The target is bacterial arsenate reductase.

Target sequence: MYTLYGIKNCDTCRKARKALDSKDVPYRFHDLREDGLSADLIEHLLERIPLMTLLNKRSTTWRNLDALNKDDIDANSARSLMLEHPTLIKRPLLDTGNGFLVGYRDSDYDKLTG

Starting nanobody binder, numbered sequentially along the chain: EVQLVESGGGLVQPGGSLRLSCAASGFKFKIYFMSWVRQAPGKGLEWIGRISSFGSALYNPSLKSLVTISRDNSKNTLYLQMNSLRAEDTATYYCARERQSSRYIGGEFGALDYWGQGTTVTVSS

Folding the sequences together gives this model.
Amino acid sequence: MYTLYGIKNCDTCRKARKALDSKDVPYRFHDLREDGLSADLIEHLLERIPLMTLLNKRSTTWRNLDALNKDDIDANSARSLMLEHPTLIKRPLLDTGNGFLVGYRDSDYDKLTG
Amino acid sequence: EVQLVESGGGLVQPGGSLRLSCAASGFKFKIYFMSWVRQAPGKGLEWIGRISSFGSALYNPSLKSLVTISRDNSKNTLYLQMNSLRAEDTATYYCARERQSSRYIGGEFGALDYWGQGTTVTVSS
């Protein structure tokens, strides 16, 4: 059983769900907005995904952070920032039990089997 | 300049214990996942485990009962505790840094971008 983290209205999240459905891969969808985003969940992600891999540097929030906040970022400050600004978390995230797929690409999802 | 320097290797009797250290410099150690890998003489590389920046470790299942990985972010140091050592644990032990890029996160060699020179552990009666 996989867990797909994302937001239901996100285009890449829709692509991920469609890819999993088409391959009959069993998964649970966790909507970060509607199903919840807690400090514990963010810590869970940061313990399994390197900080700079998880961080959405394309977000407006990240672009607007000053250089000191970006330079001083660590696991604790990243958790606080992501809790305050969920758009800082890359979407979608697929937990396969053995690891994560971060973001959506056809080539990554094509390799999955149910 | 990224540097990883292993220490604590040496000769140990079967059944003994040993703690290896890895001193890190030249990068922000506290945000990187770190791994231990070993290579027995004449053998390929064997991944031992990795530790997250929060201190949670994931181990090679075949070695899980024999090793404990820990870190001290205030000292920029990674540790490997080994117990109940046997001759088959004779190897060069490397620490390595997990890179902060890529879309896939798994616990093996492909994500390791910098390696130390290694420290040799010999288990002999």
């Amino acid at each position: 059983m996989y867990t797909l983290y994302g937001i239901k209205n996100c285009d890449t999240c829709r692509k991920a769900r469609k890819a999993l459905d088409s391959k009959d891969v069993p998964y649970r969808f966790h909507d970060l907005r509607e199903d919840g985003l807690s400090a514990d969940l963010i810590e869970h992600l940061l313990e399994r995904i390197p900080l700079m891999t998880l961080l959405n540097k394309r977000s407006t929030t990240w672009r607007n952070l000053d250089a000191l906040n970006k330079d001083d970022i660590d696991a604790n400050s990243a958790r606080s920032l992501m809790l305050e600004h969920p758009t800082l978390i890359k979407r979608p995230l697929l937990d396969t039990g053995n690891g994560f797929l971060v973001g959506y690409r056809d080539s990554d999802y094509d390799k999955l089997t149910g | 300049e990224v540097q990883l320097v292993e220490s604590g290797g040496g000769l140990v009797q079967p059944g003994g214990s040993l703690r290896l250290s890895c001193a890190a410099s030249g990068f922000k150690f506290k945000i990187y996942f770190m791994s231990w890998v070993r290579q027995a003489p004449g053998k390929g590389l064997e991944w031992i485990g990795r530790i997250s920046s929060f201190g949670s470790a994931l181990y090679n299942p075949s070695l899980k009962s024999l090793v404990t990985i820990s870190r001290d972010n205030s000292k920029n140091t990674l540790y490997l505790q080994m117990n109940s050592l046997r001759a088959e644990d004779t190897a060069t032990y490397y620490c390595a840094r997990e890179r902060q890029s890529s879309r896939y996160i798994g616990g093996e060699f492909g994500a390791l971008d910098y390696w130390g020179q290694g420290t040799t552990v010999t288990v002999s009666s």

Nothing here was measured: all structures and binding effects are computational predictions.

## Variant 1: positions 28, 33 and 103

After the binder edits Lys28 to Trp, Phe33 to Trp and Arg103 to Gln, predicted binding is greatly reduced. Originally, Lys28 hydrogen-bonds to the target backbone, Phe33 lies against target residues Glu47 through Pro50, and Arg103 forms a salt bridge with target Asp108. The variant cannot be placed reliably, so no single edit takes the blame. The starting design remains the current lead.

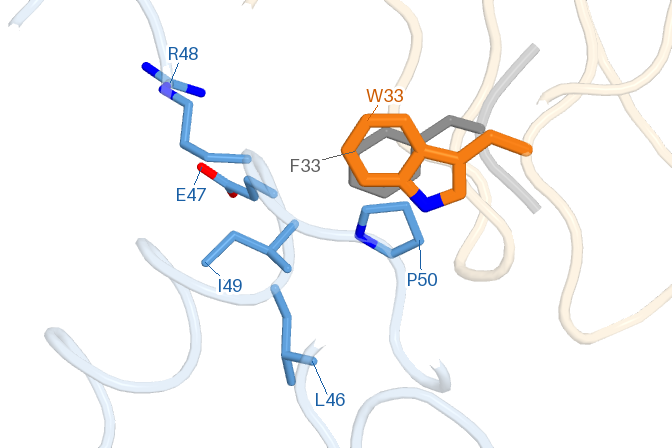
Phe33 to Trp, with the old side chain gray, the new one orange and target Leu46 through Pro50 blue. The close-ups each come from a single predicted structure, whose polar contacts are dashed; the text counts only contacts that most of the models share.

## Variant 2: position 52

Carrying Ser52 to Ala in CDR2, the binder is expected to attach about as firmly as the current lead. Both side chains touch target Glu47, suggesting that the serine hydroxyl is dispensable. The edit is not kept.

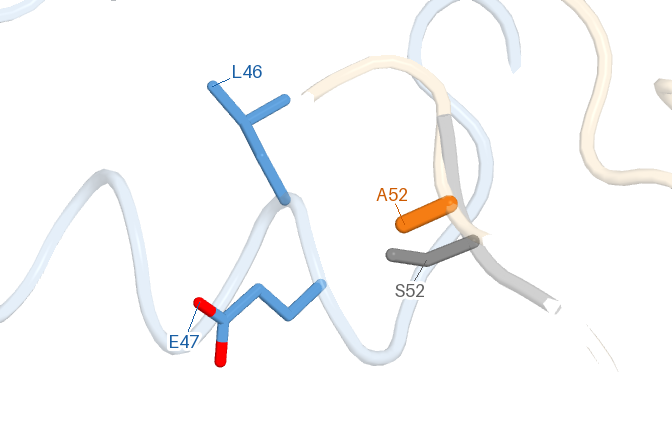
Ser52 to Ala beside target Leu46 and Glu47.

## Variant 3: positions 31, 103 and 104

The variant with Ile31 to Leu, Arg103 to Gly and Tyr104 to His is predicted to bind less tightly and is set aside. In the current lead, Ile31 touches target Met52 and Asp74, while Arg103 and Tyr104 in CDR3 follow the target strand from Phe100 to Val102. The new arrangement is too uncertain to show which contacts suffer.

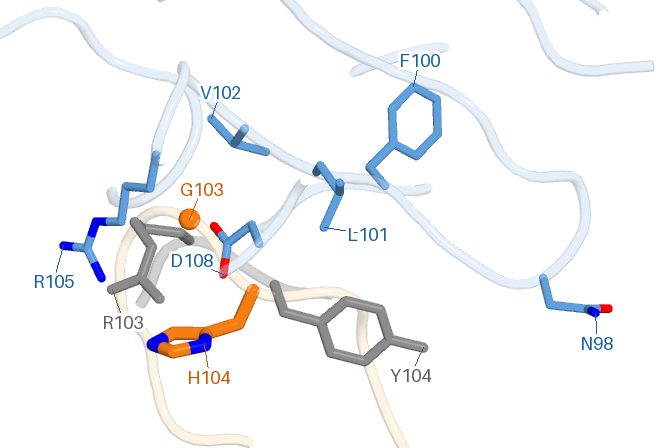
Arg103 to Gly and Tyr104 to His near target Phe100, Leu101, Val102 and Asp108.

## Variant 4: positions 50, 54 and 100

Arg50 to Glu, Phe54 to Ala and Gln100 to Tyr bring a large predicted impairment and are dropped. They put negative charge near target Glu47, remove a ring from target Leu46, and replace a hydrogen-bond partner of the target's Met52 backbone. Any of these could hurt, but no dependable structure emerges to distinguish them.

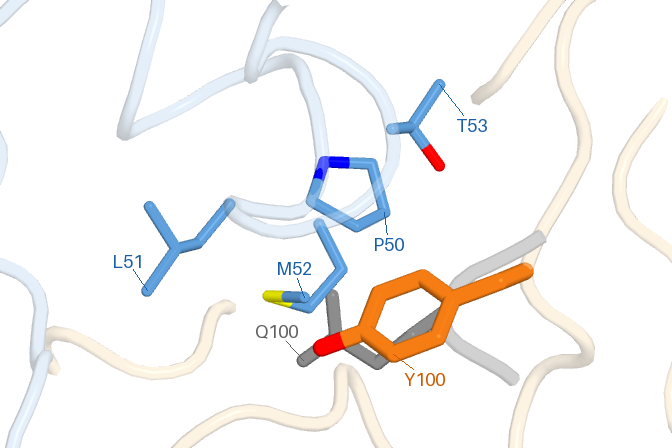
Gln100 to Tyr beside target Pro50 through Thr53.

## Variant 5: positions 52, 101 and 104

After Ser52 to Asp, Ser101 to Glu and Tyr104 to Ala, computed binding is reduced, so the current lead stands. The variant's placement is unresolved. Asp52 might repel target Glu47, and Ala104 lacks the ring that covers target Phe100 and Leu101. Ser101 bonds to target Thr53 through its backbone, making that edit harder to interpret.

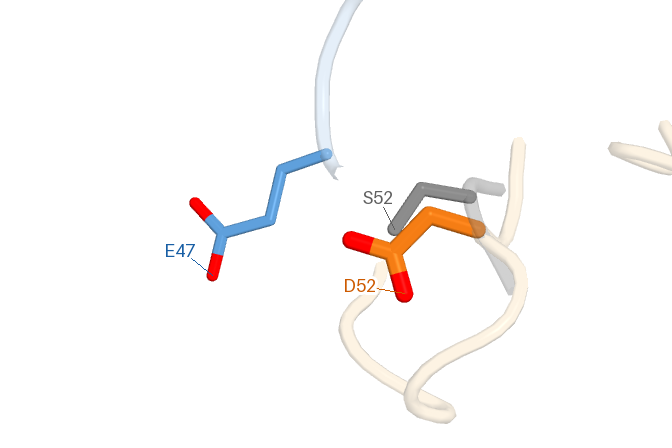
Ser52 to Asp next to target Glu47.

## Variant 6: position 54

With Phe54 to Arg in CDR2, the binder is predicted to hold on with roughly equal firmness. Phenylalanine rests against target Glu43, Leu46, Glu47 and Ala75. Arginine gives up Leu46, forms salt bridges with the glutamates and hydrogen-bonds to target Asn76, but approaches the target's positive Arg79. Gains and costs plausibly cancel, and Phe54 stays.

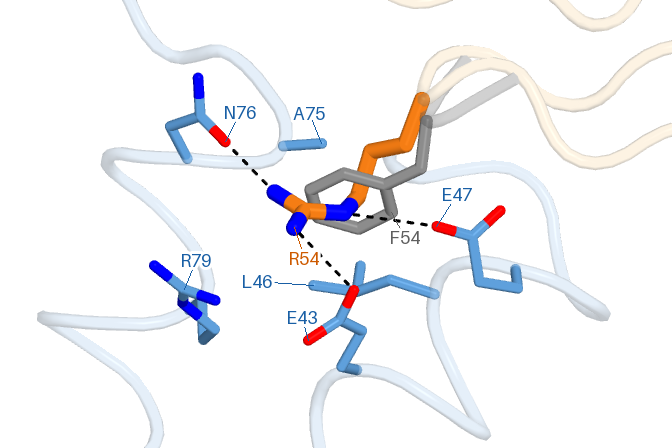
Phe54 to Arg among target Glu43, Glu47, Asn76 and Arg79.

## Variant 7: positions 30, 33 and 54

The variant combining Lys30 to His, Phe33 to Leu and Phe54 to Glu is expected to bind far less tightly and is discarded. With no trustworthy model of the complex, we can only infer causes. The edits may cost Lys30's salt bridge to target Asp74, shrink the cover over target Ile49 and Pro50, and introduce repulsion from target Glu43 and Glu47.

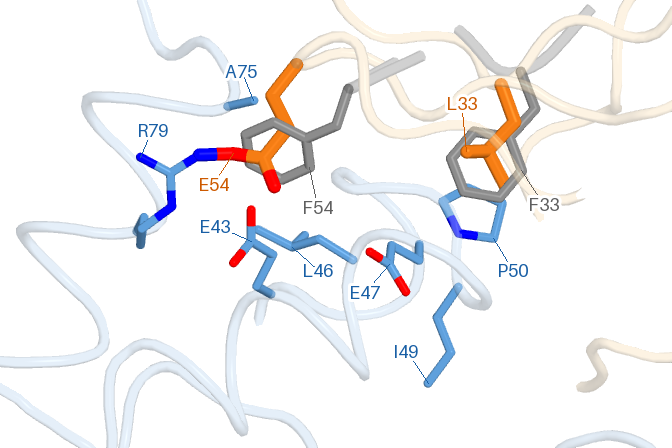
Phe54 to Glu and Phe33 to Leu near target Glu43, Glu47, Ile49 and Pro50.

## Variant 8: positions 31, 103 and 105

Ile31 to Tyr, Arg103 to Ser and Ile105 to Val amount to a predicted wash and are not adopted. Tyr31 keeps target Met52 but loses Asp74, and Ser103 replaces the salt bridge to target Asp108 with a hydrogen bond. Val105 no longer reaches target Thr53. The backbone hydrogen bonds to target Phe100 and Val102 survive, which may explain the tolerance.

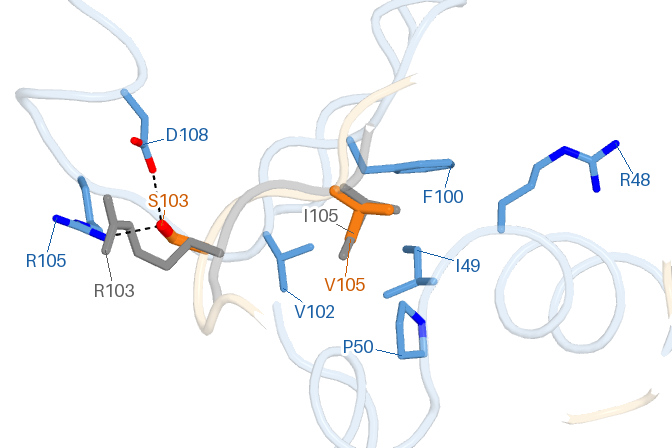
Ile105 to Val and Arg103 to Ser with target Pro50, Phe100, Val102 and Asp108.

## Variant 9: position 103

Modelled binding after Arg103 to Asn is essentially unchanged. Asparagine hydrogen-bonds to target Asp108, while the salt bridge and the backbone bond to target Val102 disappear. Arginine's charge also sits near target Arg105, so repulsion may offset some of its value. The current lead stands.

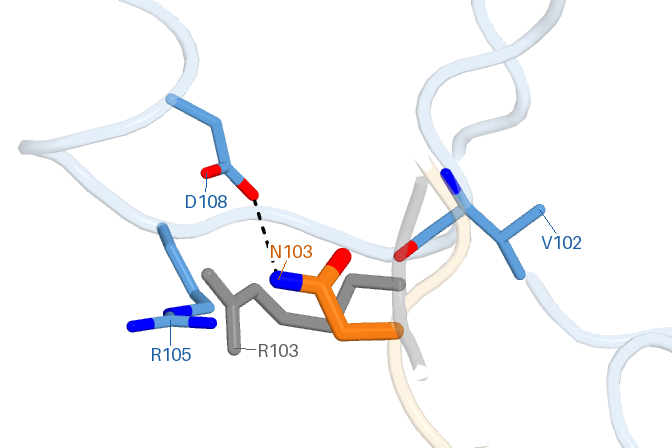
Arg103 to Asn beside target Val102, Arg105 and Asp108.

## Variant 10: position 50

Carrying Arg50 to Gly in CDR2, the binder is predicted to attach far less firmly. Arg50 only grazes target Glu47 and Arg48, and the variant finds no convincing placement, so contacts do not explain the loss. Arginine might support the neighbouring binder loops or complement this acidic surface. It is retained.

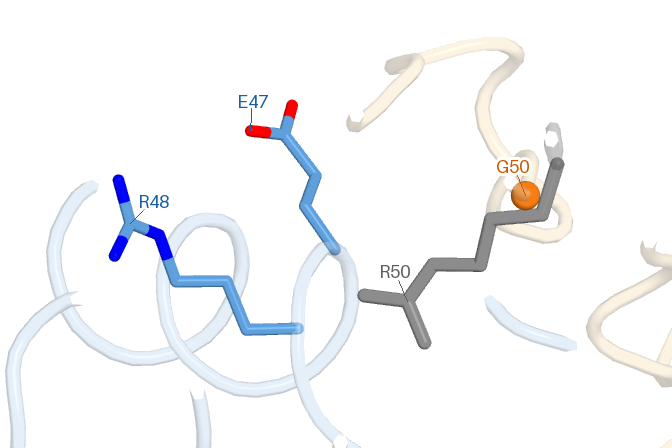
Arg50 to Gly near target Glu47 and Arg48.

## Variant 11: position 53

Taken alone, Ser53 to His is predicted to tighten binding. This CDR2 serine scarcely reaches target Leu46 and Ala75. Histidine nestles among target Leu46, Pro50, Leu51 and Ala75 and hydrogen-bonds to the backbones of Leu46 and Leu51. Its ring seems to fill a largely nonpolar hollow while satisfying the polar backbone groups there. This variant becomes the current lead.

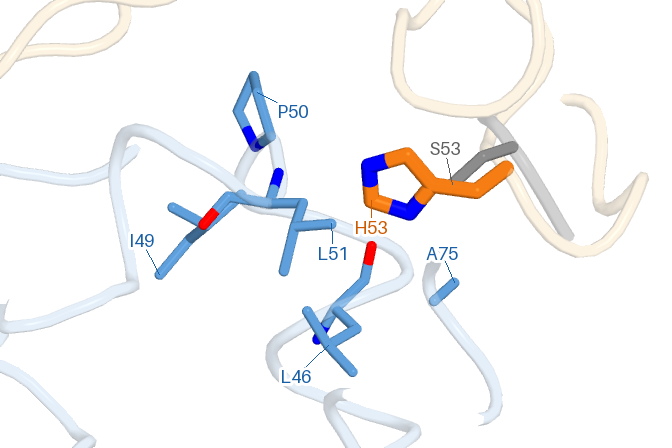
Ser53 to His among target Leu46, Pro50, Leu51 and Ala75.

## Variant 12: position 52

Ser52 to Asn is a predicted impairment and is not kept. Asparagine still touches target Glu47 and adds a hydrogen bond to its backbone, but binder His53 loses target Pro50. The larger side chain may unsettle its neighbour, a reminder to look beyond a new hydrogen bond.

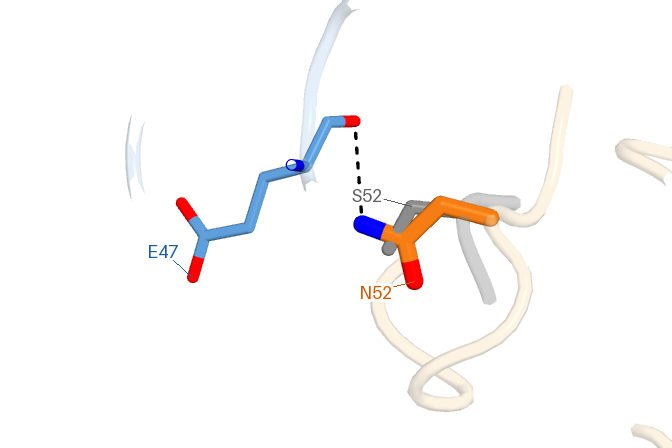
Ser52 to Asn beside target Glu47.

## Variant 13: position 103

After Arg103 to Thr, predicted binding stays about level, and the current lead is unchanged. Threonine hydrogen-bonds to target Arg105 but gives up the links to target Val102 and Asp108. Those links appear to be replaceable.

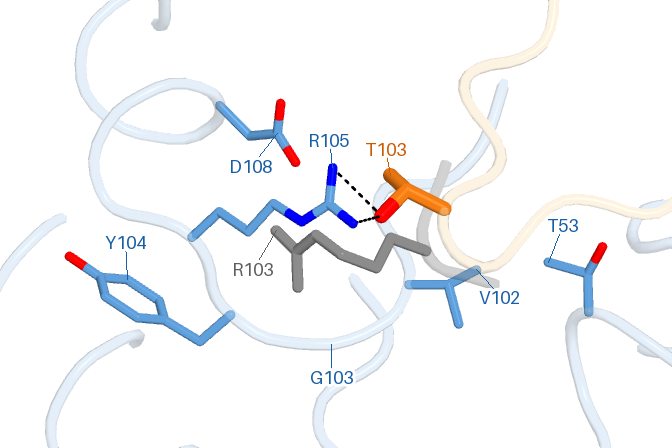
Arg103 to Thr near target Val102, Arg105 and Asp108.

## Variant 14: position 103

With Arg103 to Gly, the binder is expected to attach about as firmly as the current lead. Glycine keeps only the backbone bond to target Val102. Elsewhere, binder Lys30 gains a salt bridge to target Asp72, while binder Ser102 loses its bond to target Lys90. The edit is not adopted, but it suggests that variant 3 suffered from its other edits or their combination.

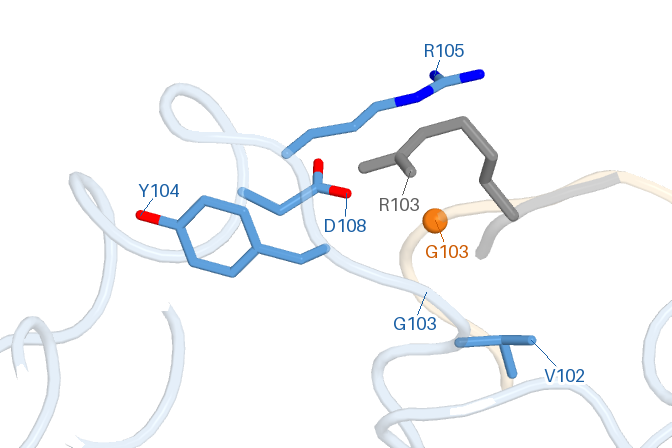
Arg103 to Gly alongside target Val102, Arg105 and Asp108.

## Variant 15: positions 28, 103 and 105

The variant with Lys28 to Tyr, Arg103 to Tyr and Ile105 to Tyr is predicted to bind less tightly and is dropped. Tyr28 loses lysine's bonds to the target backbone at Asp71 and Ile73, and Tyr103 finds no lasting partner. Tyr105 reaches target Arg48, while binder His53 loses close contact with target Pro50 and Leu51. Added bulk may shift the binder, though no edit is isolated.

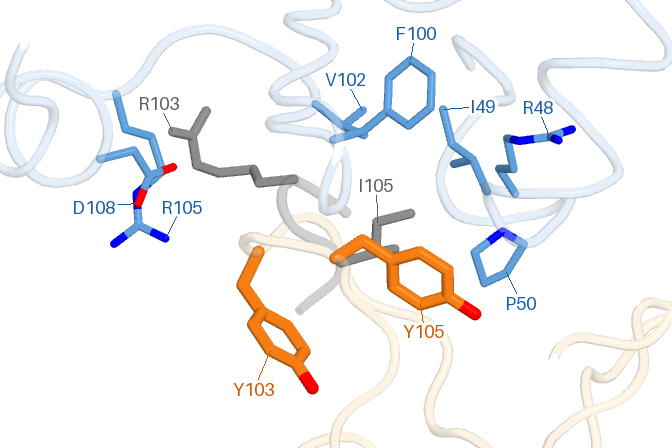
Ile105 to Tyr and Arg103 to Tyr with target Arg48, Pro50, Phe100 and Asp108.

## Variant 16: positions 54, 56 and 103

Phe54 to Tyr, Ser56 to Thr and Arg103 to Lys together impair computed binding, so the current lead stands. Tyr54 gains a hydrogen bond to the target's Ala75 backbone, but Thr56 lacks the bond that Ser56 now makes to target Glu47. Lys103 only brushes target Asp108, and binder His53 loses target Pro50. Conservative edits can apparently add up to a poorer fit.

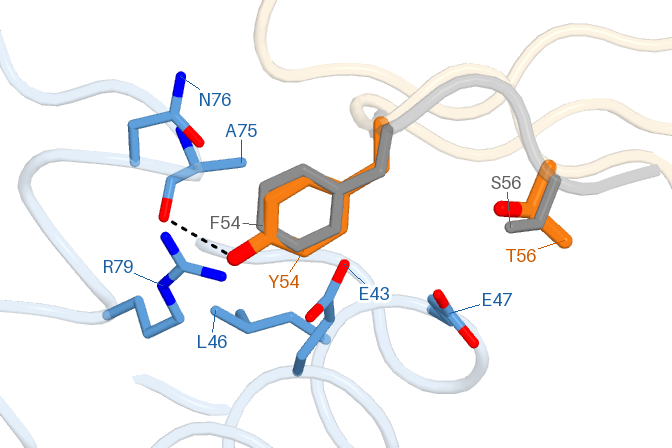
Phe54 to Tyr and Ser56 to Thr near target Glu43, Glu47 and Ala75.

## Variant 17: position 101

Predicted binding after Ser101 to Thr in CDR3 is about the same. The hydrogen bond from the binder's backbone to target Thr53 fades to a glancing contact, suggesting that it contributes little. Ser101 stays.

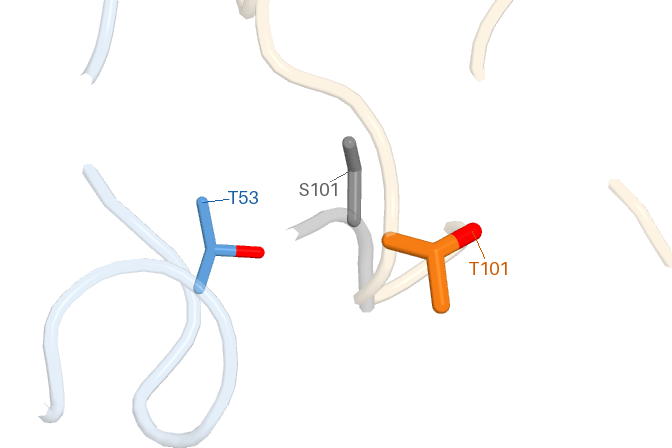
Ser101 to Thr beside target Thr53.

## Variant 18: positions 54, 98 and 100

Carrying Phe54 to His, Glu98 to Trp and Gln100 to Asn, the binder is predicted to attach more firmly. His54 keeps a ring against target Leu46 and Ala75 while hydrogen-bonding to target Glu43. In CDR3, Trp98 loses glutamate's contact with target Pro50 and has no stable target partner, while Asn100 touches target Met52 without the former hydrogen bond.

Binder Lys30 gains a salt bridge to target Asp72, although His53 loses its bond to target Leu46. A polar ring at 54 may help, as may removing a negative charge near an acidic target, but the effects cannot be separated. All three edits join His53 in the current lead.

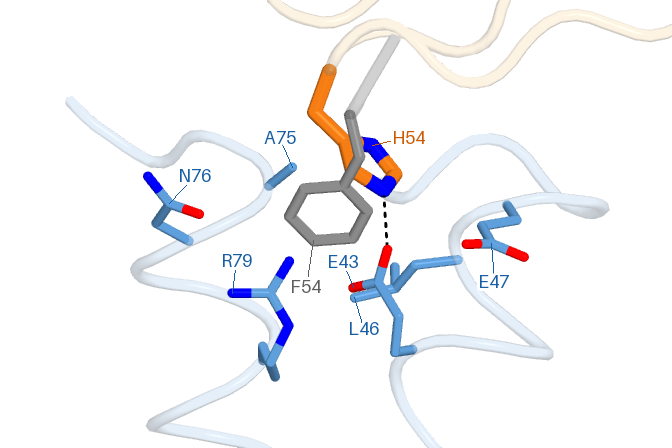
Phe54 to His among target Glu43, Leu46, Glu47 and Ala75.

## Variant 19: positions 52, 103 and 104

The variant with Ser52 to Thr, Arg103 to Ile and Tyr104 to Phe is expected to bind far less tightly and is discarded. Thr52 still touches target Glu47, Ile103 loses the backbone bond to target Val102 and the salt bridge to Asp108, and the ring at 104 moves from target Leu101 to Phe100. Variant 13 tolerates similar losses at 103, so these contacts do not readily explain so large a drop.

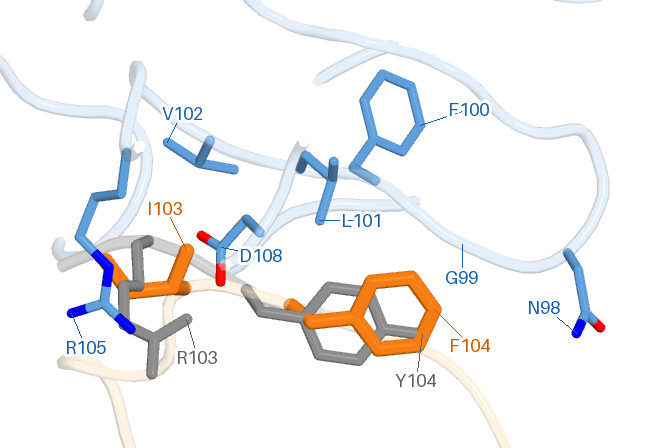
Arg103 to Ile and Tyr104 to Phe near target Phe100, Leu101, Val102 and Asp108.

## The resulting design

The best design carries Ser53 to His, Phe54 to His, Glu98 to Trp and Gln100 to Asn. It is predicted to bind far better than the start, with moderate confidence in the modelled interface.

Its sequence: EVQLVESGGGLVQPGGSLRLSCAASGFKFKIYFMSWVRQAPGKGLEWIGRISHHGSALYNPSLKSLVTISRDNSKNTLYLQMNSLRAEDTATYYCARWRNSSRYIGGEFGALDYWGQGTTVTVSS

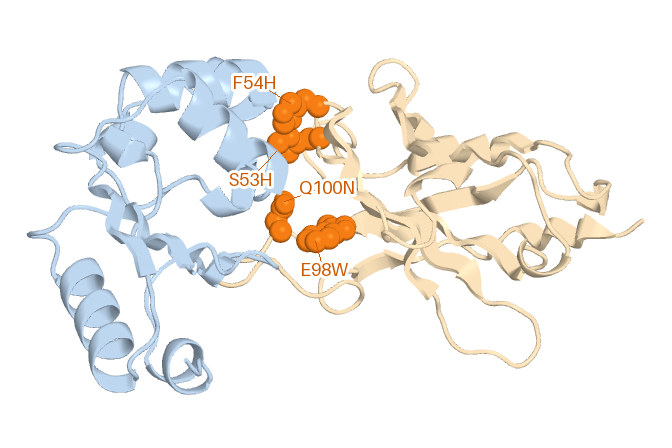
The whole complex, with the target pale blue, the binder pale orange and side chains that differ from the start as orange spheres.

## What this target wants

The predictions favor a binder that covers the target's helix and loop from Glu43 to Thr53. The clearest gain comes from histidine at binder position 53, which combines nonpolar contact with hydrogen bonding to the target backbone. At binder position 54, phenylalanine and arginine fare alike, and histidine belongs to a favorable combination. Position 52 seems to need a small side chain, serine or alanine. Arg50 is worth preserving, and in the best design it hydrogen-bonds to the target's Glu47 backbone.

Around this core, the modelled binder sets aromatic Phe33 over target Pro50, nonpolar Ile31 against target Met52, and positive Lys28 and Lys30 near target Asp71 through Asp74. Binder Tyr104 and Ile105 meet the target strand at Leu101 and Phe100. None of these binder positions is edited alone, so their needs are less certain. Binder position 103 is permissive despite its salt bridge, accepting asparagine, threonine or glycine.

The predictions argue against glycine at binder position 50 and asparagine at 52. More tentatively, they disfavor acidic side chains facing target Glu43 and Glu47, replacing binder Phe33 or Tyr104, and edits that draw binder His53 away from target Pro50.